Q: The target is the ABM domain-containing protein from Burkholderia cepacia complex, and the binder is an antibody Fv made of a VH and a VL chain.
Target sequence: MMYMPIIVVASITLQPGSRESAEAALRKAVARSRKEPGCDQYQLHEDTEQPDRLVMIERWRDEAALQDHLEGPVFRELSETLEGHITLDVMKLSLLA
Starting VH and VL sequences: VH: EVKLEESGGGLVQPGGSMKLSCVASGFFLVFYDMNWVRQSPEKGLEWVAEILNYFDGGGTHYAESVKGRFTISRDDSKSSVYLQMNNLRPEDTGIYYCTRKLATGVRYWGQGTLVTVSA VL: DIVLTQSPASLAVSLGQRATISCRASESLSESGPSKLNWFQQKPGQPPKLLIYSASKLASGVPARFSGSGSGTDFSLNIHPMEEDDIAMYFCQQTISYTPTFGGGTKLEIK

Structure prediction before any mutation:
Amino acid sequence: MMYMPIIVVASITLQPGSRESAEAALRKAVARSRKEPGCDQYQLHEDTEQPDRLVMIERWRDEAALQDHLEGPVFRELSETLEGHITLDVMKLSLLA
Amino acid sequence: EVKLEESGGGLVQPGGSMKLSCVASGFFLVFYDMNWVRQSPEKGLEWVAEILNYFDGGGTHYAESVKGRFTISRDDSKSSVYLQMNNLRPEDTGIYYCTRKLATGVRYWGQGTLVTVSA
Amino acid sequence: DIVLTQSPASLAVSLGQRATISCRASESLSESGPSKLNWFQQKPGQPPKLLIYSASKLASGVPARFSGSGSGTDFSLNIHPMEEDDIAMYFCQQTISYTPTFGGGTKLEIK
């Protein structure tokens, strides 16, 4: 297995009062993550029907690239800012069609 | 920032049961493998159990000395890891640490919770 | 399980001198990459603190008087010059296997 792209969908539920600071941190992380080796996609979305829900959709070249991100400074800083202020539900996906 | 806080230790008789908790803050638990490591004067540091992260399937692994008696579990929505300990023996006495390791060898440790198994 | 044997179990060193602690593994820790051997310091009432990872790499914030060396099955931690702040227990740990294990520890004191 030489190349297996990893798709991550992170659903982010904001605690009351946290939108402004959380969105700022997330936007900064988007810009920085896109520069990381192996980051093919890193895009922040908002749920059009639930104002307290944001969704990050990510594509990583392979498992190693994702692991490097999870242990890297961008994700560490983001996590330190957001933990305690959001709830996170994460899916790892493979392409079917 | 990164903080691990263990609780639930205390005095218990041989054959008893106890559940330890570890609350994580400063990071999102779902992404990381978590471990329990214990320490006693007689045996030093001993790895006890591991639970893998979501991306690696959440599998669990145990030291031979605790297999069948201890169960590690996690609740990522509560940022918590647990260790259920059944049929406790005096040799299970020690300080129990919740830990998170990094690929670079850096490992975050809590302050530990004391478990004493004594008649 | 991989057995790590530390020696000596206890060591007393004069201030300013060199302390050397050995760790020997029952299997090679150096397969296809950096050696999977860490060193920890533990002071009374505290959790272990990482000093050295990958056998020789200094963890962030650790003074340069600490150094690690070795490969394969034989590893050493060196402290030079010895200072009072270095009185502690020291442990090696392997992470090459799925079941990480620790050495038995070395108590370091001032002579």
Structures and outcomes here are computed, not measured: each change in binding reflects how a structure prediction model scores that variant's interface. In the first trial, two VH mutations are made together, F28G in CDR-H1 and Y54N in CDR-H2, with residues numbered straight along each chain. How do they compare with the baseline, meaning the best design so far, here the starting one?

A: The pair is far inferior by the score, so the baseline stays as it is. In the baseline, VH F28 lies against the target's S79, L82, E83, I86 and L88, while VH Y54 rests on the target's M91. With G28 and N54 the model no longer places the binder with confidence, so there are no new contacts to read. A likely reason is lost bulk, since glycine has no side chain to fill the space F28 occupied, though the trial cannot separate the two mutations.

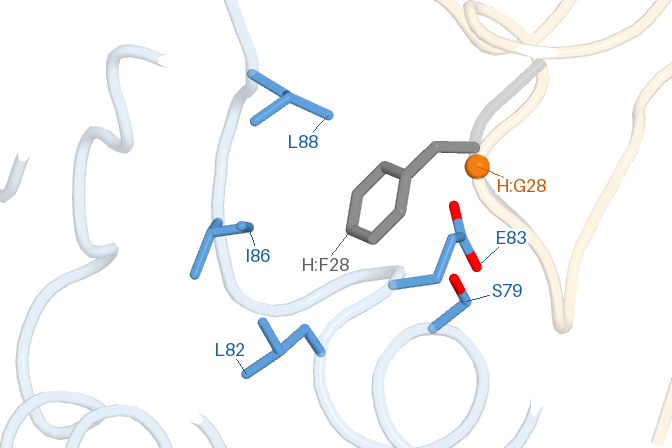
VH F28G laid onto the earlier design's pose, with the old side chain gray, the new one orange and the target's S79, L82, E83, I86 and L88 blue. These views use one predicted model apiece and draw its polar contacts as dashes; the discussion ignores those that don't recur across predictions.

Q: The next trial keeps a greasy side chain at both of two neighbouring CDR-H1 positions: VH F27L and F28M. Does that hold up?

A: It underperforms the baseline in silico by a wide margin, and neither mutation is kept. VH F27 makes only slight contact with the target's S79 and E83, whereas F28 has the broad hydrophobic contact already described. The variant again lacks a dependable predicted pose. Leucine and methionine are hydrophobic but not aromatic, so the loss of flat rings may matter here; which of the two positions is more to blame stays open.

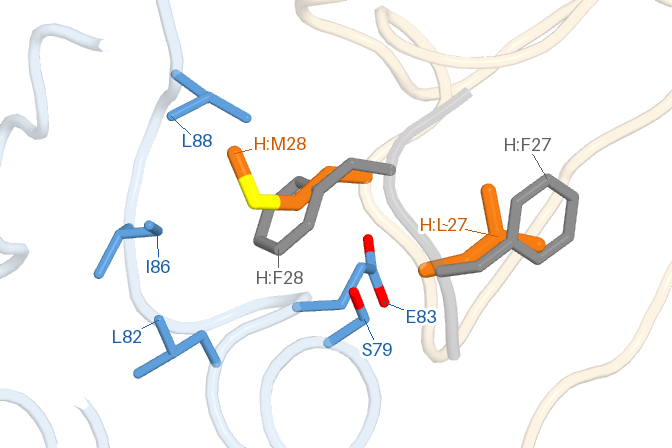
VH F27L and F28M laid onto the earlier design's pose, near the target's S79, L82, E83, I86 and L88.

Q: Now CDR-H2. VH Y54Q and F55M replace two neighbouring aromatics with a polar side chain and a flexible hydrophobic one. What happens?

A: This pair far outperforms the baseline in silico, and both mutations are carried forward. Before, VH Y54 touches the target's M91, and F55 covers V8, L70, V90 and K92 while its backbone hydrogen-bonds to K92. Afterwards, the side chain of Q54 hydrogen-bonds to the target's D89 and to the backbone of V90, and M55 lies against V8, V90, M91 and K92. Nearby, VH D56 gains a salt bridge with the target's K92, and VH V30 reaches L88. The added polar and charged pairings plausibly outweigh the lost aromatic contact, but the mutations arrive together and cannot be credited separately.

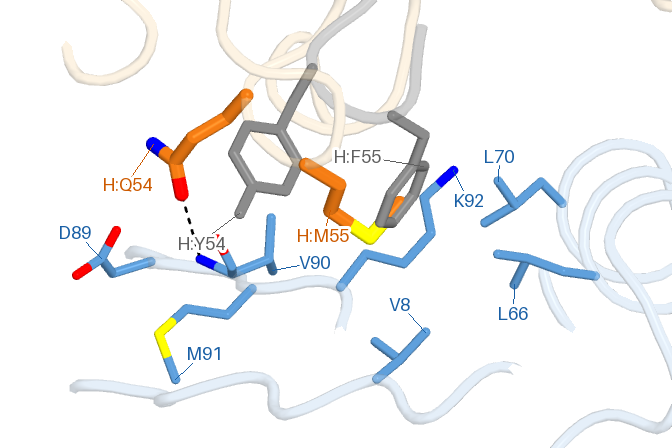
VH Y54Q and F55M beside the target's V8, L66, L70, D89, V90, M91 and K92.

Q: From that new baseline, VH D56Y in CDR-H2 is combined with L102G in CDR-H3. How does the pair fare?

A: It is far inferior by the score, and the baseline is unchanged. VH D56 has a mixed position: it pairs with the target's K92 but also sits near E63, which is negative too. Y56 gives up that salt bridge, gaining hydrogen bonds to the target's E63 and Q67 and contact with K92. Meanwhile G102 loses most of L102's contact with the target's E71, and VH M55 lets go of M91. Losing the charge pairing with K92 is a reasonable explanation, though the L102G mutation may contribute.

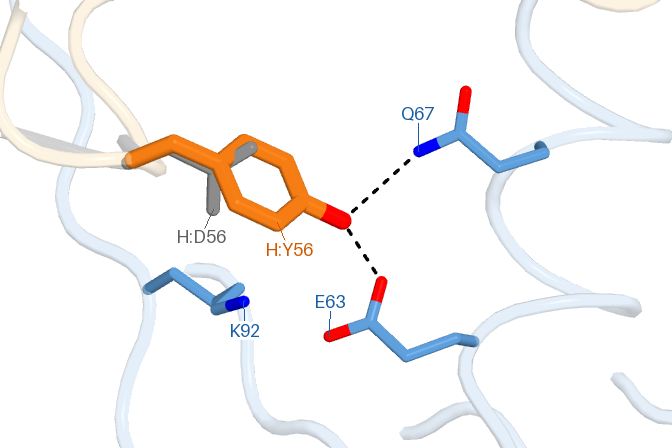
VH D56Y near the target's E63, Q67 and K92.

Q: What about a different change at the same CDR-H2 position, VH D56G, made alongside Y32W in CDR-H1?

A: Together they fall far below the baseline by the score, so neither is kept. In the baseline, the side chain of VH Y32 hydrogen-bonds to the backbone of the target's L70 and also rests on that residue. W32 still touches L70 and adds E71, but the hydrogen bond is gone. G56 makes no lasting contact, so the salt bridge to K92 disappears, and M55 again loses M91. The simplest inference is that lost polar and charged pairings cost more than the larger ring returns.

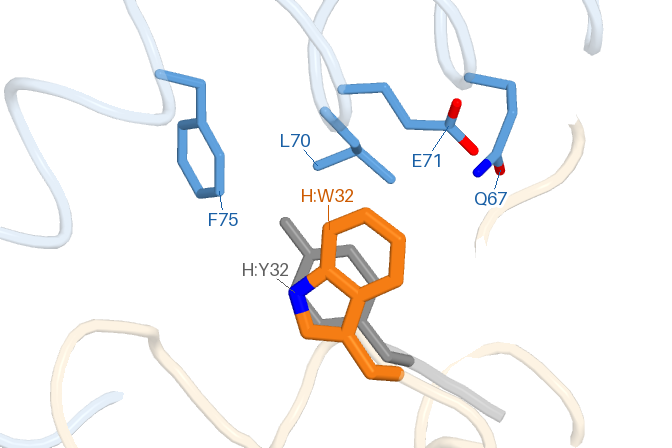
VH Y32W near the target's Q67, L70, E71 and F75.

Q: VH D56Y comes up again, this time with A103M in CDR-H3. Does the different partner change the result?

A: The pair is still inferior by the score, though less drastically than the two previous ones, and the baseline stands. Y56 hydrogen-bonds to the target's E63 and touches K92, but the salt bridge is missing once more. M103 finds contact with the target's Q67, where A103 had only grazed E71. M55 also loses M91. The extra contact from methionine apparently does not make up for the lost charge pairing.

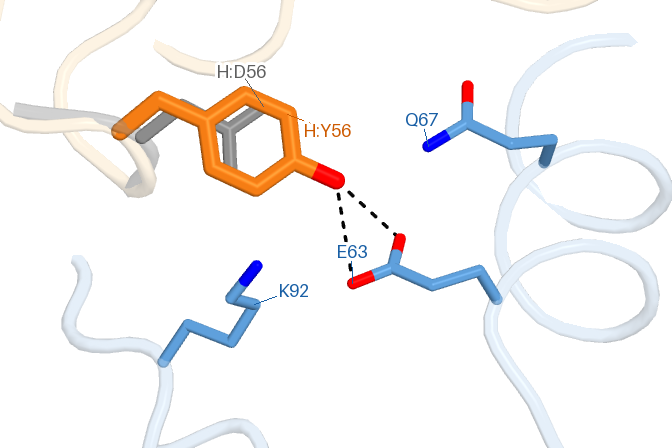
VH D56Y, from the trial with A103M, near the target's E63, Q67 and K92.

Q: Back to the two CDR-H2 positions now holding Q54 and M55. How do VH Q54H and M55Y do?

A: They underperform by a large margin in silico, and the baseline keeps Q54 and M55. Those residues supply the hydrogen bonds to the target's D89 and V90 and the contact with V8, V90, M91 and K92. With H54 and Y55 the model has no pose worth trusting, so the contacts offer no direct explanation. Tyrosine's rigid ring may suit this patch less well than flexible methionine, but H54 could equally be responsible.

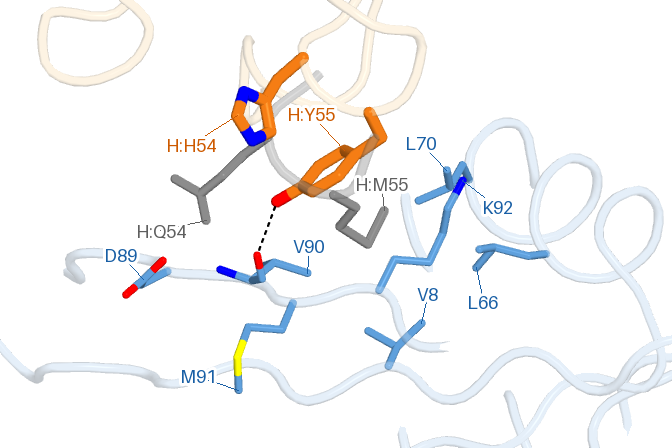
VH Q54H and M55Y near the target's V8, L66, L70, D89, V90, M91 and K92.

Q: The next trial changes two CDR-H1 aromatics in opposite directions: VH F28W enlarges one, and F31G removes the other. What is the outcome?

A: The variant is far inferior by the score, and the baseline is retained. VH F31 normally covers the target's L70, F75, L88 and V90, next to the area held by F28. No confident placement survives the double change. Glycine would leave F31's hydrophobic neighbours uncovered, which probably hurts, but the effect of W28 cannot be isolated.

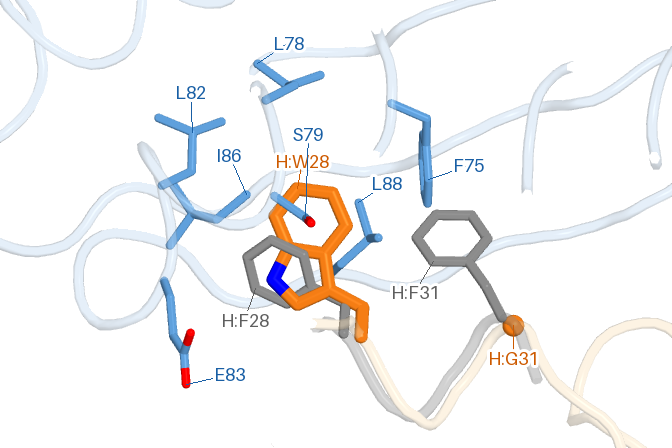
VH F28W and F31G near the target's F75, L78, S79, L82, E83, I86 and L88.

Q: Smaller steps at the same positions, then: VH F28Y and F31V. Are they better tolerated?

A: They are inferior by the score, but not to the extreme degree of the previous pair, and the baseline does not move. Y28 keeps all of F28's contacts, and its side chain adds hydrogen bonds to the backbone of the target's L82, E83 and I86. V31 still touches L70, F75 and V90 but loses L88. The smaller, non-aromatic valine may account for the drop; on contacts alone, Y28 looks favorable, so the explanation is incomplete.

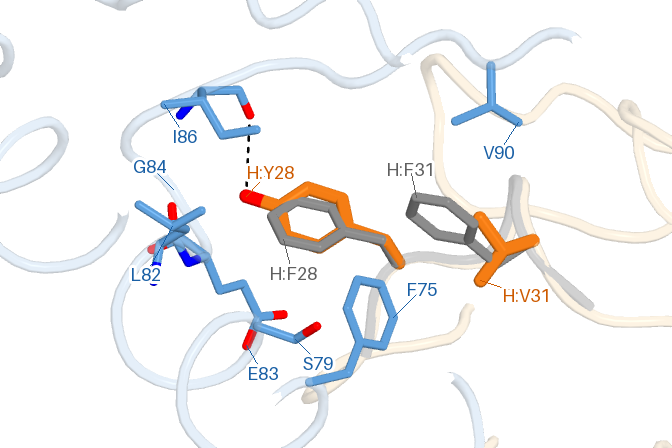
VH F28Y and F31V near the target's F75, S79, L82, E83, G84, I86 and V90.

Q: Position 31 can also stay aromatic. How does VH F31Y do when paired with S97T in CDR-L3 of the VL chain?

A: The pair outperforms the baseline in silico, and both mutations are carried forward. Y31 touches the same target residues as F31 did: L70, F75, L88 and V90. VL S97 has no steady contact with the target, and neither does T97. The listed contacts therefore do not explain the gain. Y31, which keeps the ring and adds a polar group, is the likelier source, but that remains a guess.

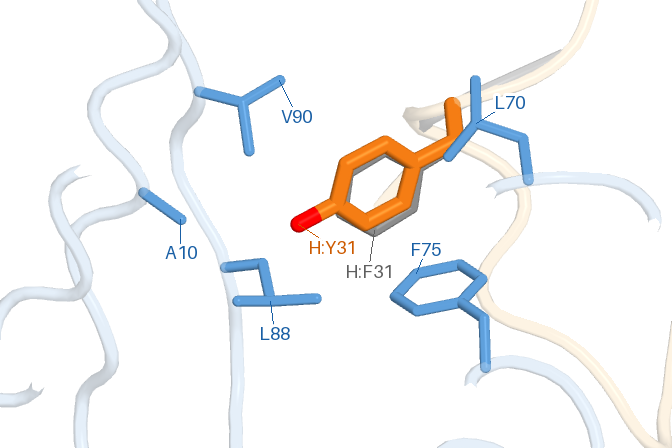
VH F31Y near the target's A10, L70, F75, L88 and V90.

Q: With Y31 and T97 in the baseline, VH F28Y returns, now with R107N in CDR-H3. Does it fare differently?

A: It is far inferior by the score, so F28 and R107 stay. Y28 hydrogen-bonds to the backbone of the target's L82 but loses touch with E83. Position 107 has no steady target contact before or after. Elsewhere, VH Y32 loses its contact with L70, and Q54 its contact with V90. One hydrogen bond seems not to repay this wider loosening, whichever mutation sets it off.

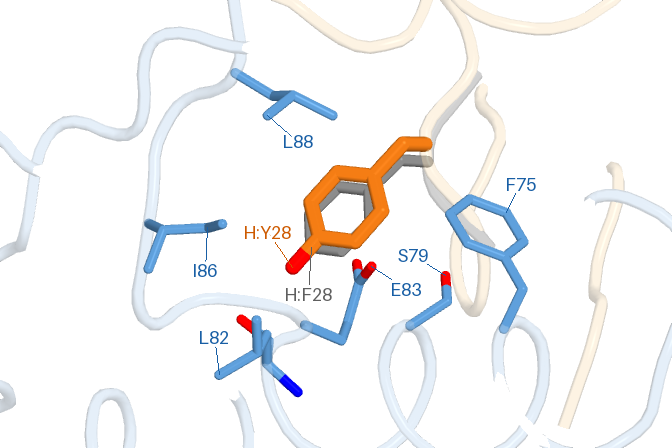
VH F28Y near the target's F75, S79, L82, E83, I86 and L88.

Q: Next come VH Y31L in CDR-H1 and L102K in CDR-H3, the second placing a positive charge near the target's negative E71. Is that an advantage?

A: No, the pair is inferior by the score, and the baseline holds. L31 keeps F75, L88 and V90 but loses L70. K102 still touches the target's E71, with no salt bridge predicted. VH Q54 gains a hydrogen bond to D89, while V30 loses V90. Loss of the aromatic ring at position 31 is a plausible cause, although L102K may share it.

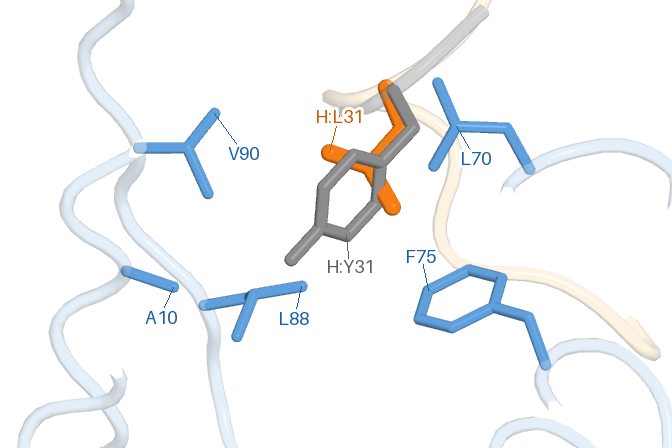
VH Y31L near the target's A10, L70, F75, L88 and V90.

Q: What about two positions away from the target, VH G105L in CDR-H3 and VL T95D in CDR-L3?

A: The variant is level with the baseline by the score, and the baseline is left unchanged. None of the old or new side chains makes steady contact with the target. That distance probably explains the indifference, even though both substitutions are chemically large.

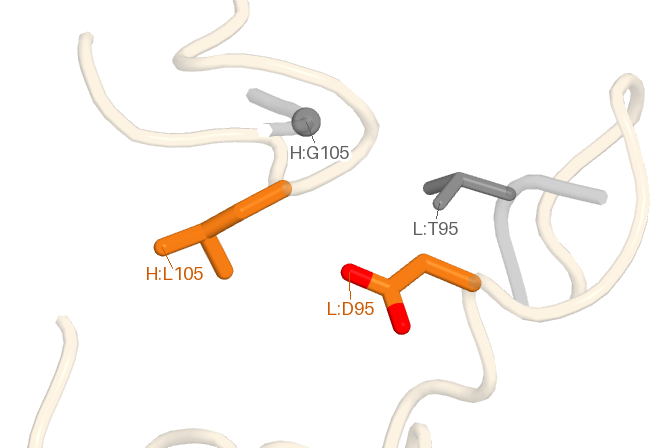
VH G105L and VL T95D, with no target residue close enough to be drawn.

Q: At the start of CDR-H1, VH G26N and F27K are tried together. How do they compare?

A: They underperform the baseline by a wide margin in silico, and neither is adopted. The backbone of VH G26 hydrogen-bonds to the target's E83; N26 loses that bond and only brushes S79. K27 does reach the negative E83, but F28 loses its contact there while picking up F75, and V30 loses V90. An opposite charge near E83 apparently does not offset the disturbed loop.

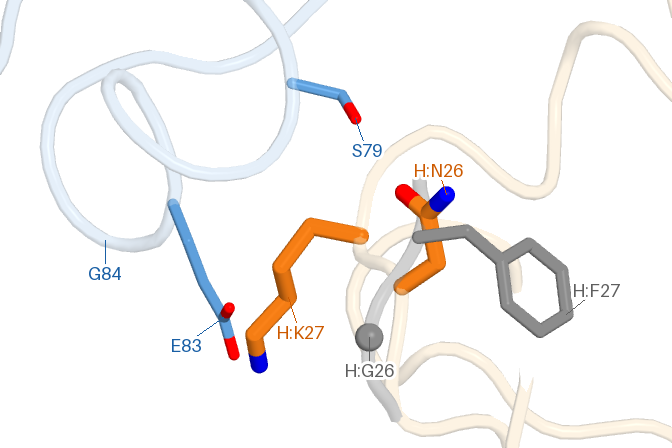
VH G26N and F27K near the target's S79, E83 and G84, with the old binder laid onto the new pose.

Q: And two tryptophans in CDR-H1, VH F28W and V30W?

A: The result is far inferior by the score, and F28 and V30 remain. V30 is a small hydrophobic contact on the target's L88 and V90, beside F28's larger one. The model gives no reliable pose for the variant. Excess bulk is a fair suspicion, but it cannot be assigned to one position.

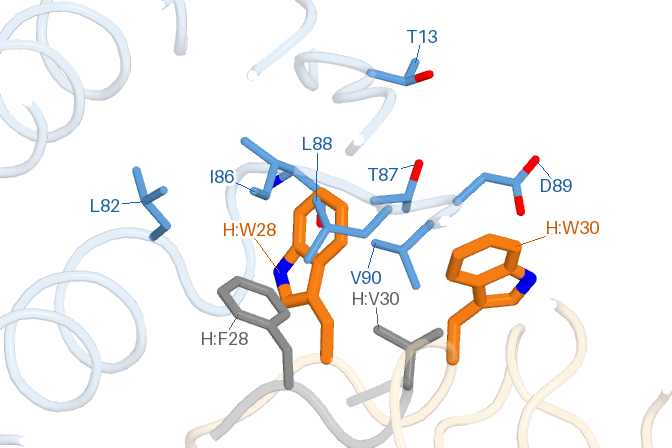
VH F28W and V30W laid onto the earlier design's pose, near the target's T13, L82, I86, T87, L88, D89 and V90.

Q: The last trial pairs VH F28N with T104R in CDR-H3. What does it show?

A: It is far inferior by the score, leaving the baseline in place. Asparagine puts a small polar group where F28 meets mostly hydrophobic target residues, a likely mismatch. VH T104 only skims the target's E71, and with R104 present no trustworthy pose emerges to show whether the two charges meet.

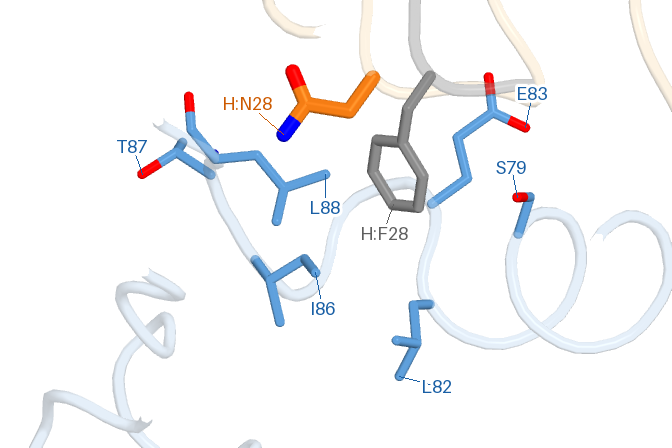
VH F28N laid onto the earlier design's pose, near the target's S79, L82, E83, I86, T87 and L88.

Q: Which design is the overall best?

A: It is the start plus VH F31Y, Y54Q and F55M and VL S97T, and it is far superior to the start by the score.
Final VH and VL sequences: VH: EVKLEESGGGLVQPGGSMKLSCVASGFFLVYYDMNWVRQSPEKGLEWVAEILNQMDGGGTHYAESVKGRFTISRDDSKSSVYLQMNNLRPEDTGIYYCTRKLATGVRYWGQGTLVTVSA VL: DIVLTQSPASLAVSLGQRATISCRASESLSESGPSKLNWFQQKPGQPPKLLIYSASKLASGVPARFSGSGSGTDFSLNIHPMEEDDIAMYFCQQTITYTPTFGGGTKLEIK

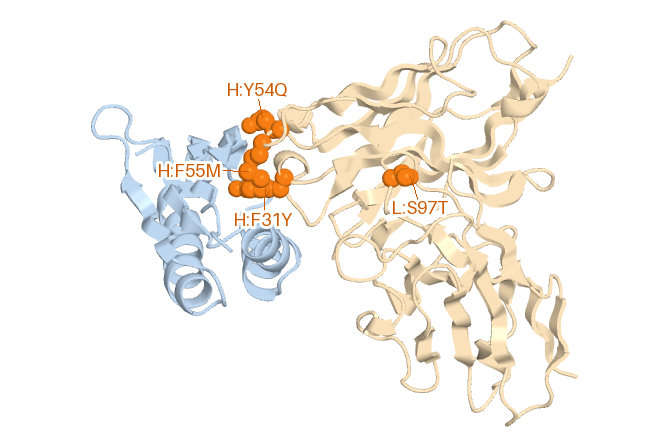
The whole final complex, with the target pale blue, the binder pale orange and the side chains that differ from the start shown as orange spheres.

Q: What, then, does this target want from a binder?

A: The predictions favor an interface carried by VH. At position 28 they favor phenylalanine against the target's S79, L82, E83, I86 and L88: glycine, methionine, tryptophan, tyrosine and asparagine all lose there, though always with a partner mutation. Position 31 seems to want an aromatic, with tyrosine in the best design and glycine, valine and leucine in losing pairs. Small V30 fits beside them, and Y32 offers a hydrogen bond to L70's backbone.

In CDR-H2, Q54 and M55 work as a pair, supplying a polar partner for V90's backbone and flexible hydrophobic cover over V8, V90, M91 and K92. D56 is best left acidic to pair with K92, despite E63 nearby; tyrosine and glycine both appear only in losing pairs. In CDR-H3, L102 and A103 make modest contacts with E71 and Q67, and no replacement tried there helps.

What to avoid is trimming or overfilling the CDR-H1 hydrophobic patch, disturbing G26 and F27, or counting on a new positive charge near E83 or E71 to rescue a variant. Because the mutations come in pairs, these remain leanings about single positions, and actual binding is unknown.